Side-chain changes in an antibody Fv modelled against a DUF4145 domain

The starting design is an antibody Fv, with heavy (HC) and light (LC) variable domains, that sits across a largely helical face of a DUF4145 domain-containing protein from Actinomycetes. All structures and binding effects described here are inferred by computation, not observed. Numbering runs sequentially along each chain and follows no antibody scheme.

Target sequence: MGGEVAGLPQKIDQAYNEARACAGVNAFTAAEMMCRKILMHIAVDKGAADGKSFAFYLSHLADQGYVTPPMRGWVDVIRSHGNIAVHEIPPSDKDRALGTLIFTEQLLRMVYLMEHLAAQYTAQP

Starting design: VH: QVQLQQSGPELVRPGASVKISCKASGYDFTFLFMNWVKQRPGQGLEWIGWIVALYDFIKYNEKFKGKATLTVDKSSSTAFMQLSSLTSEDSAVYFCATFPDVENIYWGQGTTVTVSS VL: DIVMTQAAFSNPVTLGTSASISCRSSKSLVNEDGDNDLYWYLQRPGQSPQLLIYRASNRRSGVPDRFSGSGSGTDFALRISRVEAEDVGVYYCGQFMNFSATFGTGTKLELK

Structure prediction before any mutation:
């Protein structure tokens, strides 16, 4: 779950690969929390105001066209996790963690991979 | 036009297996949650599980683990559900559906499975 | 698992009058944003279910405005004003929190 993605900024590449490694050793809460941080970071980098909720940032990414129509239903599913206070550690959930990792991978491909591929073709004779 | 088209009715003997299909047309189902839902005569809706074609990502309702097996064939845009070790309790209409997606929410027409001695 | 509870029948209604269908969940359906992940479906006789209301109170495109959803947390209602013959069927509430789906047992709406 979660394939390699070329063309990522260094900070995002490190965080994404750490999330993949966490998922690979069944550290699902750690993987999920890293993915949520990646998504919020990208939203702010793409123009969202700082200091907003995770759900605000997901909606921003969707509204700005970084989430394809087939993936829009995932926005609601990923941000849903019961009524747990913000300061509490959410219960571990493998499917939610892996689903969030898959969504993160696809968003990273949409945001960064296409630009990376275009730059390679432009730079070649 | 966007559709989920399910395979036709099945009449099967106890202890056998059956595989029913749900073909998507008019949209890319790769990222959609393809759910299967059971409805016995005069009963409500019971969720069996879902499959997402990307990575064959699957979740089952615990009640149906060992009973139902979900697969996809991406090349034909078709989802499948196999039911094994059939009993009279498995006689039902089975739906495929793409909830919780709101914009791309579709339900197949249902496949009637009848298990008879 | 989140258990969704509905009464099996509503009282039979006269055409043009109002109906109300209740749904109760065993756990809160409120997410971090304050949205309620509660959905309403109608299954007409001999048909597949169809989505009417999403996130407790939002009508799906094409659903008549005589359908309205309300409630929050664990208690939800679907109101149908000016009931028409095409509204006959079974109404299910459903949820999909934590990648798991459950449905209410369904409430049958009948005409007098």
């Amino acid at each position: 779950m979660g394939g390699e993605v070329a063309g990522l900024p260094q900070k995002i590449d490190q965080a994404y690969n750490e999330a993949r490694a966490c998922a690979g050793v069944n550290a699902f809460t750690a993987a999920e929390m890293m993915c949520r941080k990646i998504l919020m970071h990208i939203a702010v980098d793409k123009g969202a105001a700082d200091g907003k909720s995770f759900a605000f940032y997901l909606s921003h990414l969707a509204d700005q066209g970084y989430v394809t129509p087939p993936m829009r239903g995932w926005v609601d599913v990923i941000r849903s996790h019961g009524n747990i206070a913000v300061h509490e550690i959410p219960p571990s959930d493998k499917d939610r963690a892996l689903g969030t990792l898959i969504f993160t991978e696809q968003l990273l491909r949409m945001v960064y991979l296409m630009e990376h591929l275009a730059a390679q073709y432009t730079a070649q004779p | 036009q966007v559709q989920l088209q399910q395979s036709g009715p099945e009449l099967v003997r106890p202890g056998a297996s059956v595989k029913i299909s749900c073909k998507a047309s008019g949209y890319d189902f790769t990222f959609l949650f393809m759910n299967w839902v059971k409805q016995r005569p005069g009963q409500g809706l019971e969720w069996i599980g879902w499959i997402v074609a990307l990575y064959d990502f699957i979740k089952y309702n615990e009640k149906f683990k060992g009973k139902a097996t979900l697969t996809v064939d991406k090349s034909s845009s078709t989802a499948f559900m196999q039911l094994s070790s059939l009993t009279s309790e498995d006689s039902a209409v089975y739906f495929c559906a793409t909830f919780p997606d709101v914009e791309n929410i579709y339900w197949g027409q249902g496949t009637t499975v009848t298990v008879s001695s | 698992d989140i258990v969704m509870t509905q009464a099996a029948f509503s009282n039979p209604v006269t055409l043009g009058t109002s109906a109300s269908i209740s749904c109760r969940s065993s756990k809160s359906l409120v997410n971090e944003d304050g949205d309620n992940d509660l959905y309403w479906y109608l299954q007409r006789p001999g048909q597949s279910p169809q989505l009417l209301i999403y996130r407790a109170s939002n009508r799906r495109s094409g659903v008549p405005d005589r359908f309205s959803g309300s409630g929050s947390g664990t208690d939800f209602a679907l109101r149908i004003s000016r009931v028409e013959a095409e509204d006959v069927g079974v109404y299910y509430c459903g949820q999909f929190m934590n990648f798991s789906a459950t449905f209410g047992t369904g409430t049958k709406l009948e005409l007098k």

The HC supplies most of the nonpolar contact. HC F31, F33, V52 and F57 gather around target W74, while HC Y55 reaches target M1, I102 and E105, and HC K59 pairs with target D95. The LC side is more polar, with acidic CDR-L1 residues facing target R36 and R79 and CDR-L3 lying over target V77 and R96. Each mutant is compared with the parent sequence, meaning the best design up to that point.

The first mutant is LC D35K + LC F99Y. D35 in CDR-L1 forms a salt bridge with target R79, and F99 in CDR-L3 rests on target V77, R96 and G99. For binding to the target, the pair is predicted to be very harmful, and no reliable placement of the Fv emerges. A lysine facing R79 would turn attraction into repulsion, a likely cause, although the two changes are not separated here.

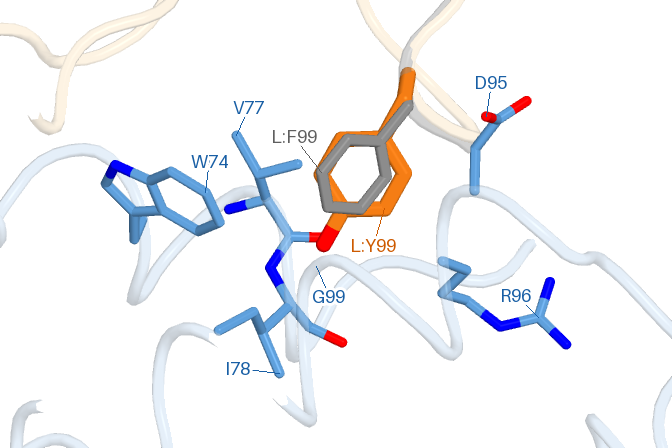
LC F99Y overlaid on the parent pose near target V77, R96 and G99, with the old side chain gray, the new one orange and target residues blue. Dashes in these pictures mark polar contacts in a single prediction; a bond that most other predictions lack is treated as absent in the text.

In HC L54Y + LC D33R, the CDR-H2 leucine being replaced touches target Q106, and the CDR-L1 aspartate lies against target A55 and pairs with R79. Versus the parent sequence, this mutant is expected to be a far weaker binder. Its binding mode is unresolved. Again a positive charge replaces a partner of R79, which suggests repulsion, though the bulkier tyrosine may also contribute.

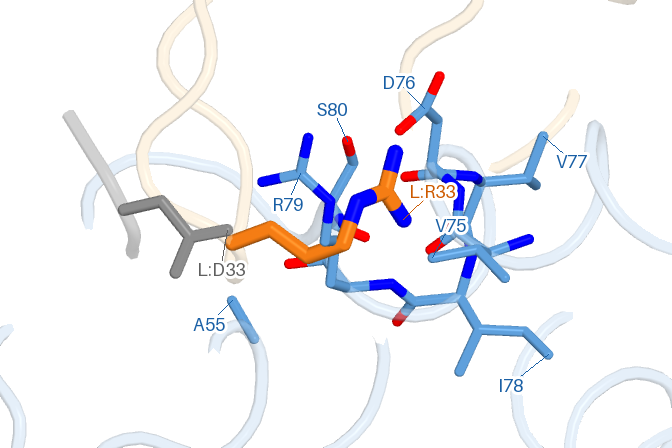
LC D33R overlaid on the parent pose near target A55 and R79.

HC F31A + LC E32Y alters both chains. F31 in CDR-H1 covers target P70, M71 and Q106 and hydrogen bonds to W74 through its backbone, while E32 forms a salt bridge with target R36. Predicted affinity drops sharply, and the complex cannot be modelled with confidence. Alanine would give up a broad nonpolar surface and tyrosine a charge pair, and either loss could be responsible.

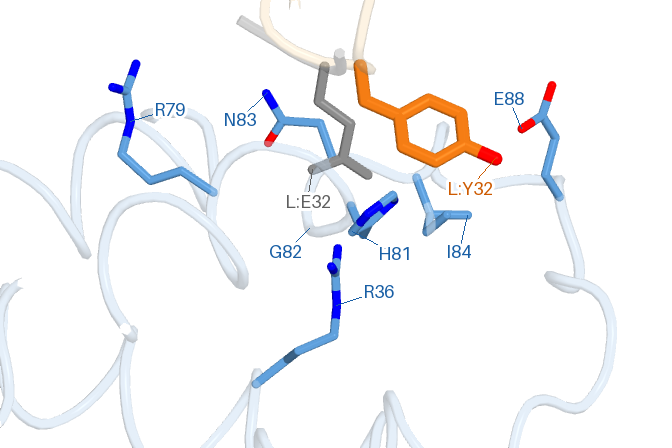
LC E32Y shown with target R36, R79 and H81.

HC P100V + LC N98R replaces a CDR-H3 proline that contacts target V77 and a CDR-L3 asparagine that hydrogen bonds to target R96. The computed effect on binding is strongly harmful, with no dependable pose. An arginine next to R96 plausibly introduces repulsion, while valine may alter the shape of CDR-H3.

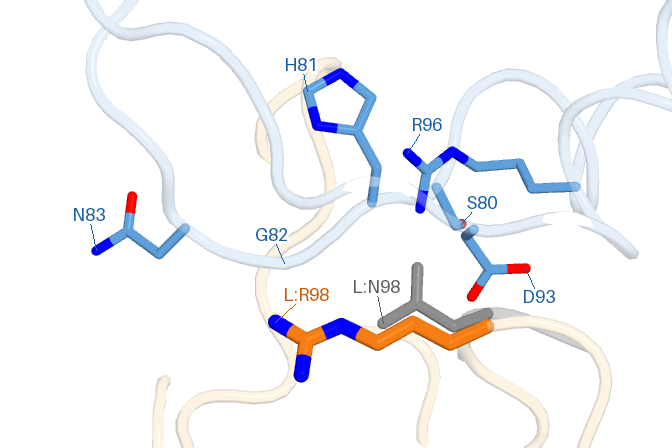
LC N98R overlaid on the parent pose near target H81, G82 and R96.

In HC D101W + LC D35Y, the CDR-H3 aspartate only grazes target P69, P70 and G73, and D35 is the partner of target R79 described above. The mutant is predicted to bind much more weakly than the parent sequence. No convincing arrangement is found. Tryptophan may be too large so close to the target helix, and tyrosine cannot supply a negative charge to R79.

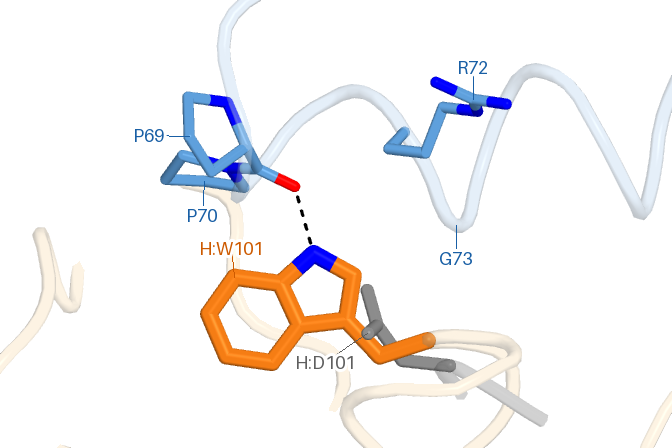
HC D101W shown with target P69, P70 and G73.

LC F99Y + LC S100R changes adjacent CDR-L3 positions. F99 lies on target V77, R96 and G99, whereas S100 makes no persistent contact. Predicted affinity rises, and this mutant becomes the parent sequence. Y99 keeps the earlier contacts, adds target D95 and hydrogen bonds to H81, and R100 forms salt bridges with target D93 and D95. Elsewhere, HC Y27 and D28 engage target P70 and HC F33 reaches V77, which LC F96 leaves. The added polar contacts may help, but neither change can be credited alone. Since Y99 is accommodated here, D35K is the likelier source of trouble in the first mutant.

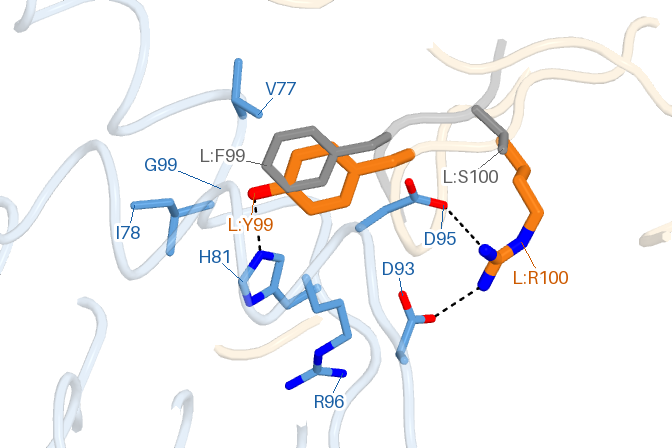
LC F99Y + LC S100R shown with target V77, H81, D93, D95 and R96.

The next mutant is HC V102T + LC N31Q. In the current parent, V102 in CDR-H3 touches target D76 and hydrogen bonds to it through its backbone, and N31 in CDR-L1 lies against target R79 and bonds to its backbone. For binding, the pair is predicted to be harmful. T102 has no lasting contact, while Q31 shifts to target S80 and the D76 backbone. HC contacts with target P70 and G73 also lapse, suggesting that the HC loops sit less well.

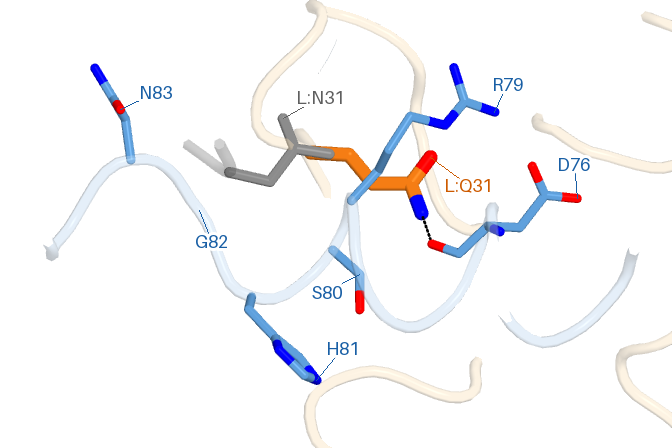
LC N31Q shown with target D76, R79 and S80.

HC D101S + LC N31A shortens two side chains. D101 touches target G73 with its charge close to that of target D76, and N31 engages target R79 as before. Versus the parent sequence, this mutant is expected to be the stronger binder, and both changes are carried forward. S101 stays on G73 and A31 contacts target S80. The gain comes although LC D35 loses its salt bridge to R79 in this model and LC D33 leaves target A55. Removing the repulsion with D76 without adding bulk is a plausible reason, though the alanine may share the credit.

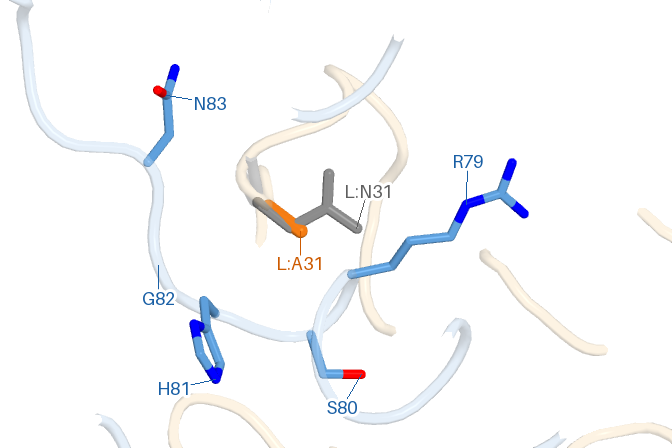
LC N31A shown with target R79, S80 and H81.

HC D56N + HC F57W lies within CDR-H2. D56 has no stable contact, while F57 sits among target M1, W74, D95, L98, G99 and I102. Predicted affinity goes up, making this the new parent sequence. N56 remains clear of the target and W57 touches the same residues as the phenylalanine. HC Y27 regains contact with target P70, and HC V52 leaves W74. The larger indole may fill this mostly nonpolar site better, but a benefit from removing the charge at 56 cannot be excluded.

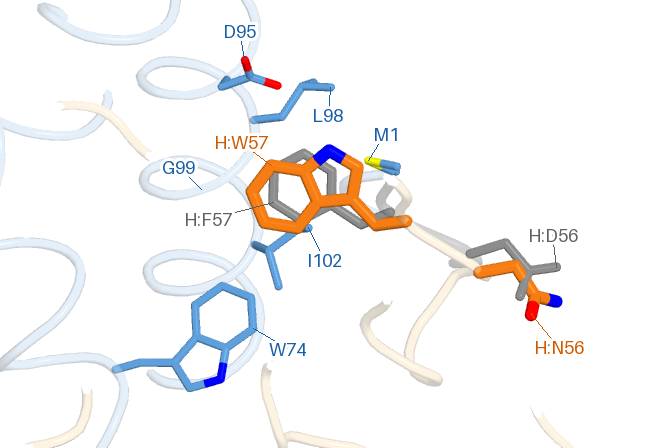
HC D56N + HC F57W shown with target M1, W74, L98 and I102.

In HC T30N + HC Y55E, the CDR-H1 threonine has no regular partner, and the CDR-H2 tyrosine rests on target M1 and I102 and hydrogen bonds to E105. The computed effect on binding is inconsequential, so the parent is kept. N30 makes no steady contact either. E55 still touches M1 and I102 but brings a like charge near E105. New contacts from HC V52 to target W74 and HC L54 to target Q106 may compensate.

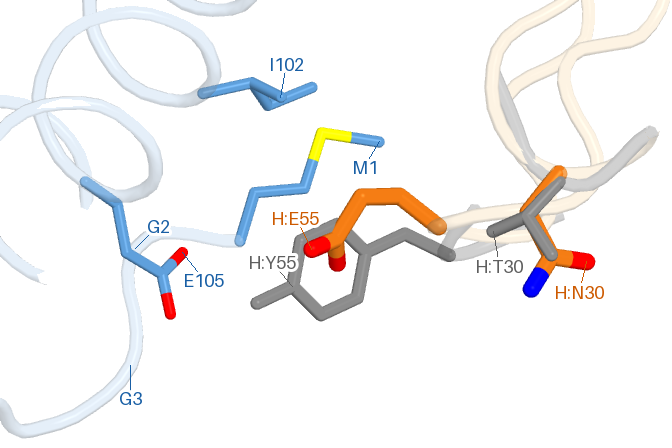
HC T30N + HC Y55E shown with target M1, I102 and E105.

HC Y27L + LC Y99E replaces two tyrosines. Y27 in CDR-H1 lies on target P70 and hydrogen bonds to the backbone of P69 and P70, while Y99 touches target V77, H81, D95 and R96. The mutant is predicted to bind about as well as the parent sequence, which stays in place. L27 disengages and LC D33 loses its salt bridge to target R79, but E99 preserves the tyrosine's contacts, including the hydrogen bond to H81. This suggests that position 99 can do its job without a ring.

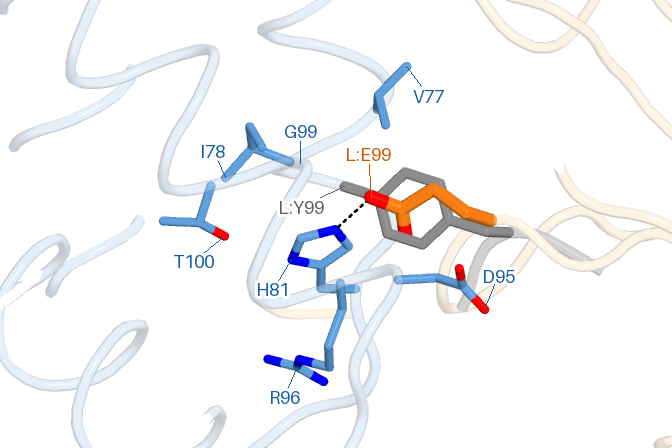
LC Y99E shown with target V77, H81, D95 and R96.

HC Y55E + HC P100E changes the tyrosine at target M1, I102 and E105 together with the proline on target V77. Predicted affinity is essentially flat, and neither change is retained. E55 behaves as before, again accompanied by added contacts from HC V52 and L54. E100 only brushes target G73, and HC F31, F33 and S101 each lose some contact. Proline thus appears dispensable, which shifts suspicion for the earlier P100V mutant toward LC N98R.

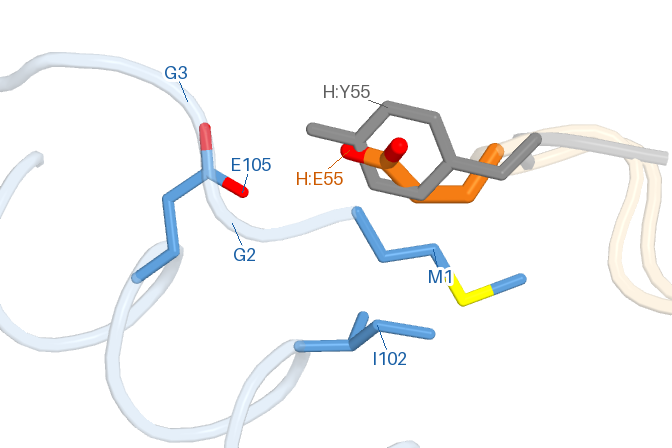
HC Y55E shown with target M1, I102 and E105.

HC Y55F + HC E103H removes the hydroxyl that bonds to target E105 and replaces a CDR-H3 glutamate in marginal contact with target D76. For binding, the combination is predicted to be harmful. F55 touches target M1, W74, I102 and Q106, H103 has no steady contact, and HC Y27 and D28 come away from target P70. The lost bond to E105 is an insufficient explanation, because Y55E also gives it up. The repositioned ring or the histidine may matter, but the contacts do not settle the cause.

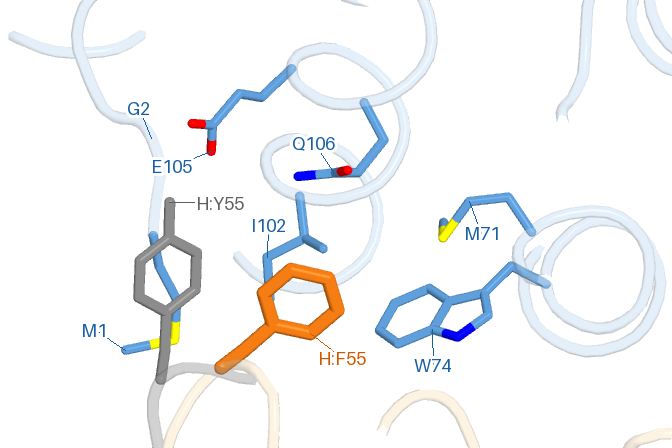
HC Y55F shown with target M1, W74, I102, E105 and Q106.

In HC F33Y + LC F96W, the CDR-H1 phenylalanine lies across target W74 and V77, and the CDR-L3 phenylalanine just reaches target S80. Versus the parent sequence, this mutant is expected to be the weaker binder. Y33 keeps W74 but loses V77, W96 only skims V77 and S80, and LC N98 parts from target R96. The enlarged side chains may fit poorly at the center of the interface.

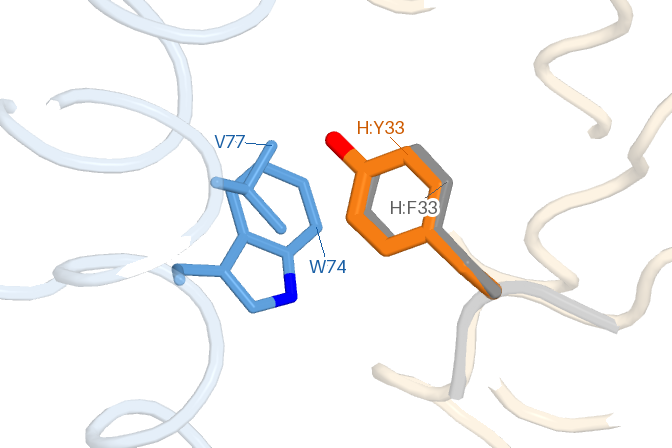
HC F33Y shown with target W74 and V77.

LC Y39D + LC R100I replaces a CDR-L1 tyrosine in slight contact with target S80 and the arginine now paired with target D93. Predicted affinity is about level, and the parent is kept. Neither new residue holds a contact, and HC V102, LC A31 and LC E32 each lose an interaction. The D93 salt bridge therefore seems optional in this background, a caution against crediting it for the earlier gain.

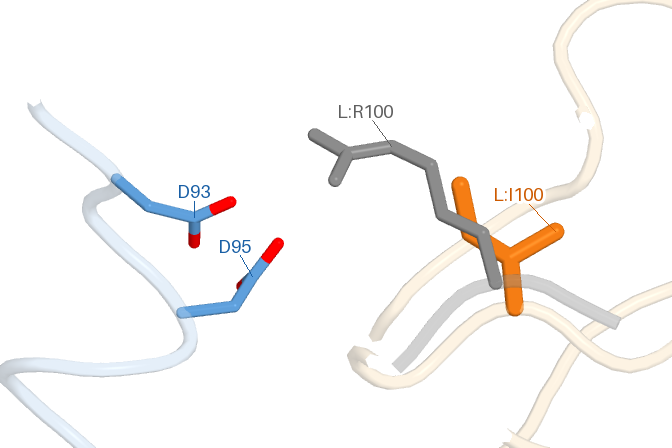
LC R100I shown with target D93 and D95.

HC F33V + LC D33S changes the ring on target W74 and V77 and an aspartate that forms a salt bridge with target R79. The computed effect on binding is severely harmful. V33 retains only W74, and S33 touches R79 without a charge to offer. CDR-L1 also loses backbone hydrogen bonds to target R79 and N83. Reduced central packing together with a loosened CDR-L1 probably accounts for the drop, in unknown proportions.

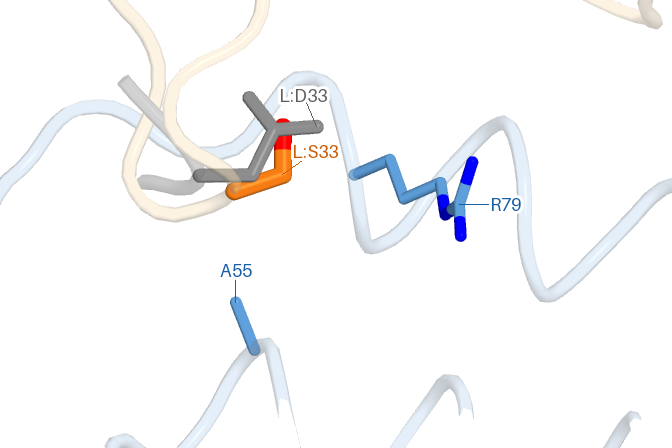
LC D33S shown with target A55 and R79.

The best design overall carries HC D56N + F57W + D101S and LC N31A + F99Y + S100R. It is predicted to bind far better than the starting design, with a confidently modelled interface.

Final design: VH: QVQLQQSGPELVRPGASVKISCKASGYDFTFLFMNWVKQRPGQGLEWIGWIVALYNWIKYNEKFKGKATLTVDKSSSTAFMQLSSLTSEDSAVYFCATFPSVENIYWGQGTTVTVSS VL: DIVMTQAAFSNPVTLGTSASISCRSSKSLVAEDGDNDLYWYLQRPGQSPQLLIYRASNRRSGVPDRFSGSGSGTDFALRISRVEAEDVGVYYCGQFMNYRATFGTGTKLELK

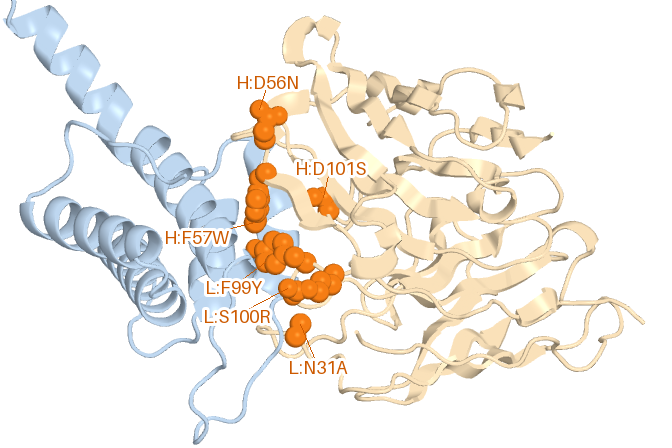
The whole final complex, with the target pale blue, the Fv pale orange and the side chains that differ from the start as orange spheres.

Because changes always come in pairs, preferences at single positions remain inferences. The predictions favor an aromatic HC core around target W74 and V77, with phenylalanine at HC 31 and 33 and tryptophan at HC 57, where it also meets target L98 and I102. Near target G73 and D76, they favor a small neutral residue at HC 101 and valine at HC 102. On the LC side, they favor acidic residues at 32, 33 and 35 facing target R36 and R79, alanine at 31, asparagine at 98 beside target R96, and a side chain at 99 that can hydrogen bond to target H81. There is more latitude at HC 27, 30 and 100 and LC 39 and 100, and HC 55 accepts glutamate as well as tyrosine. The predictions argue against new positive charge at LC 33, 35 or 98, stripping the CDR-L1 acids, shrinking the HC aromatic core, and adding bulk at HC 33, HC 101 or LC 96.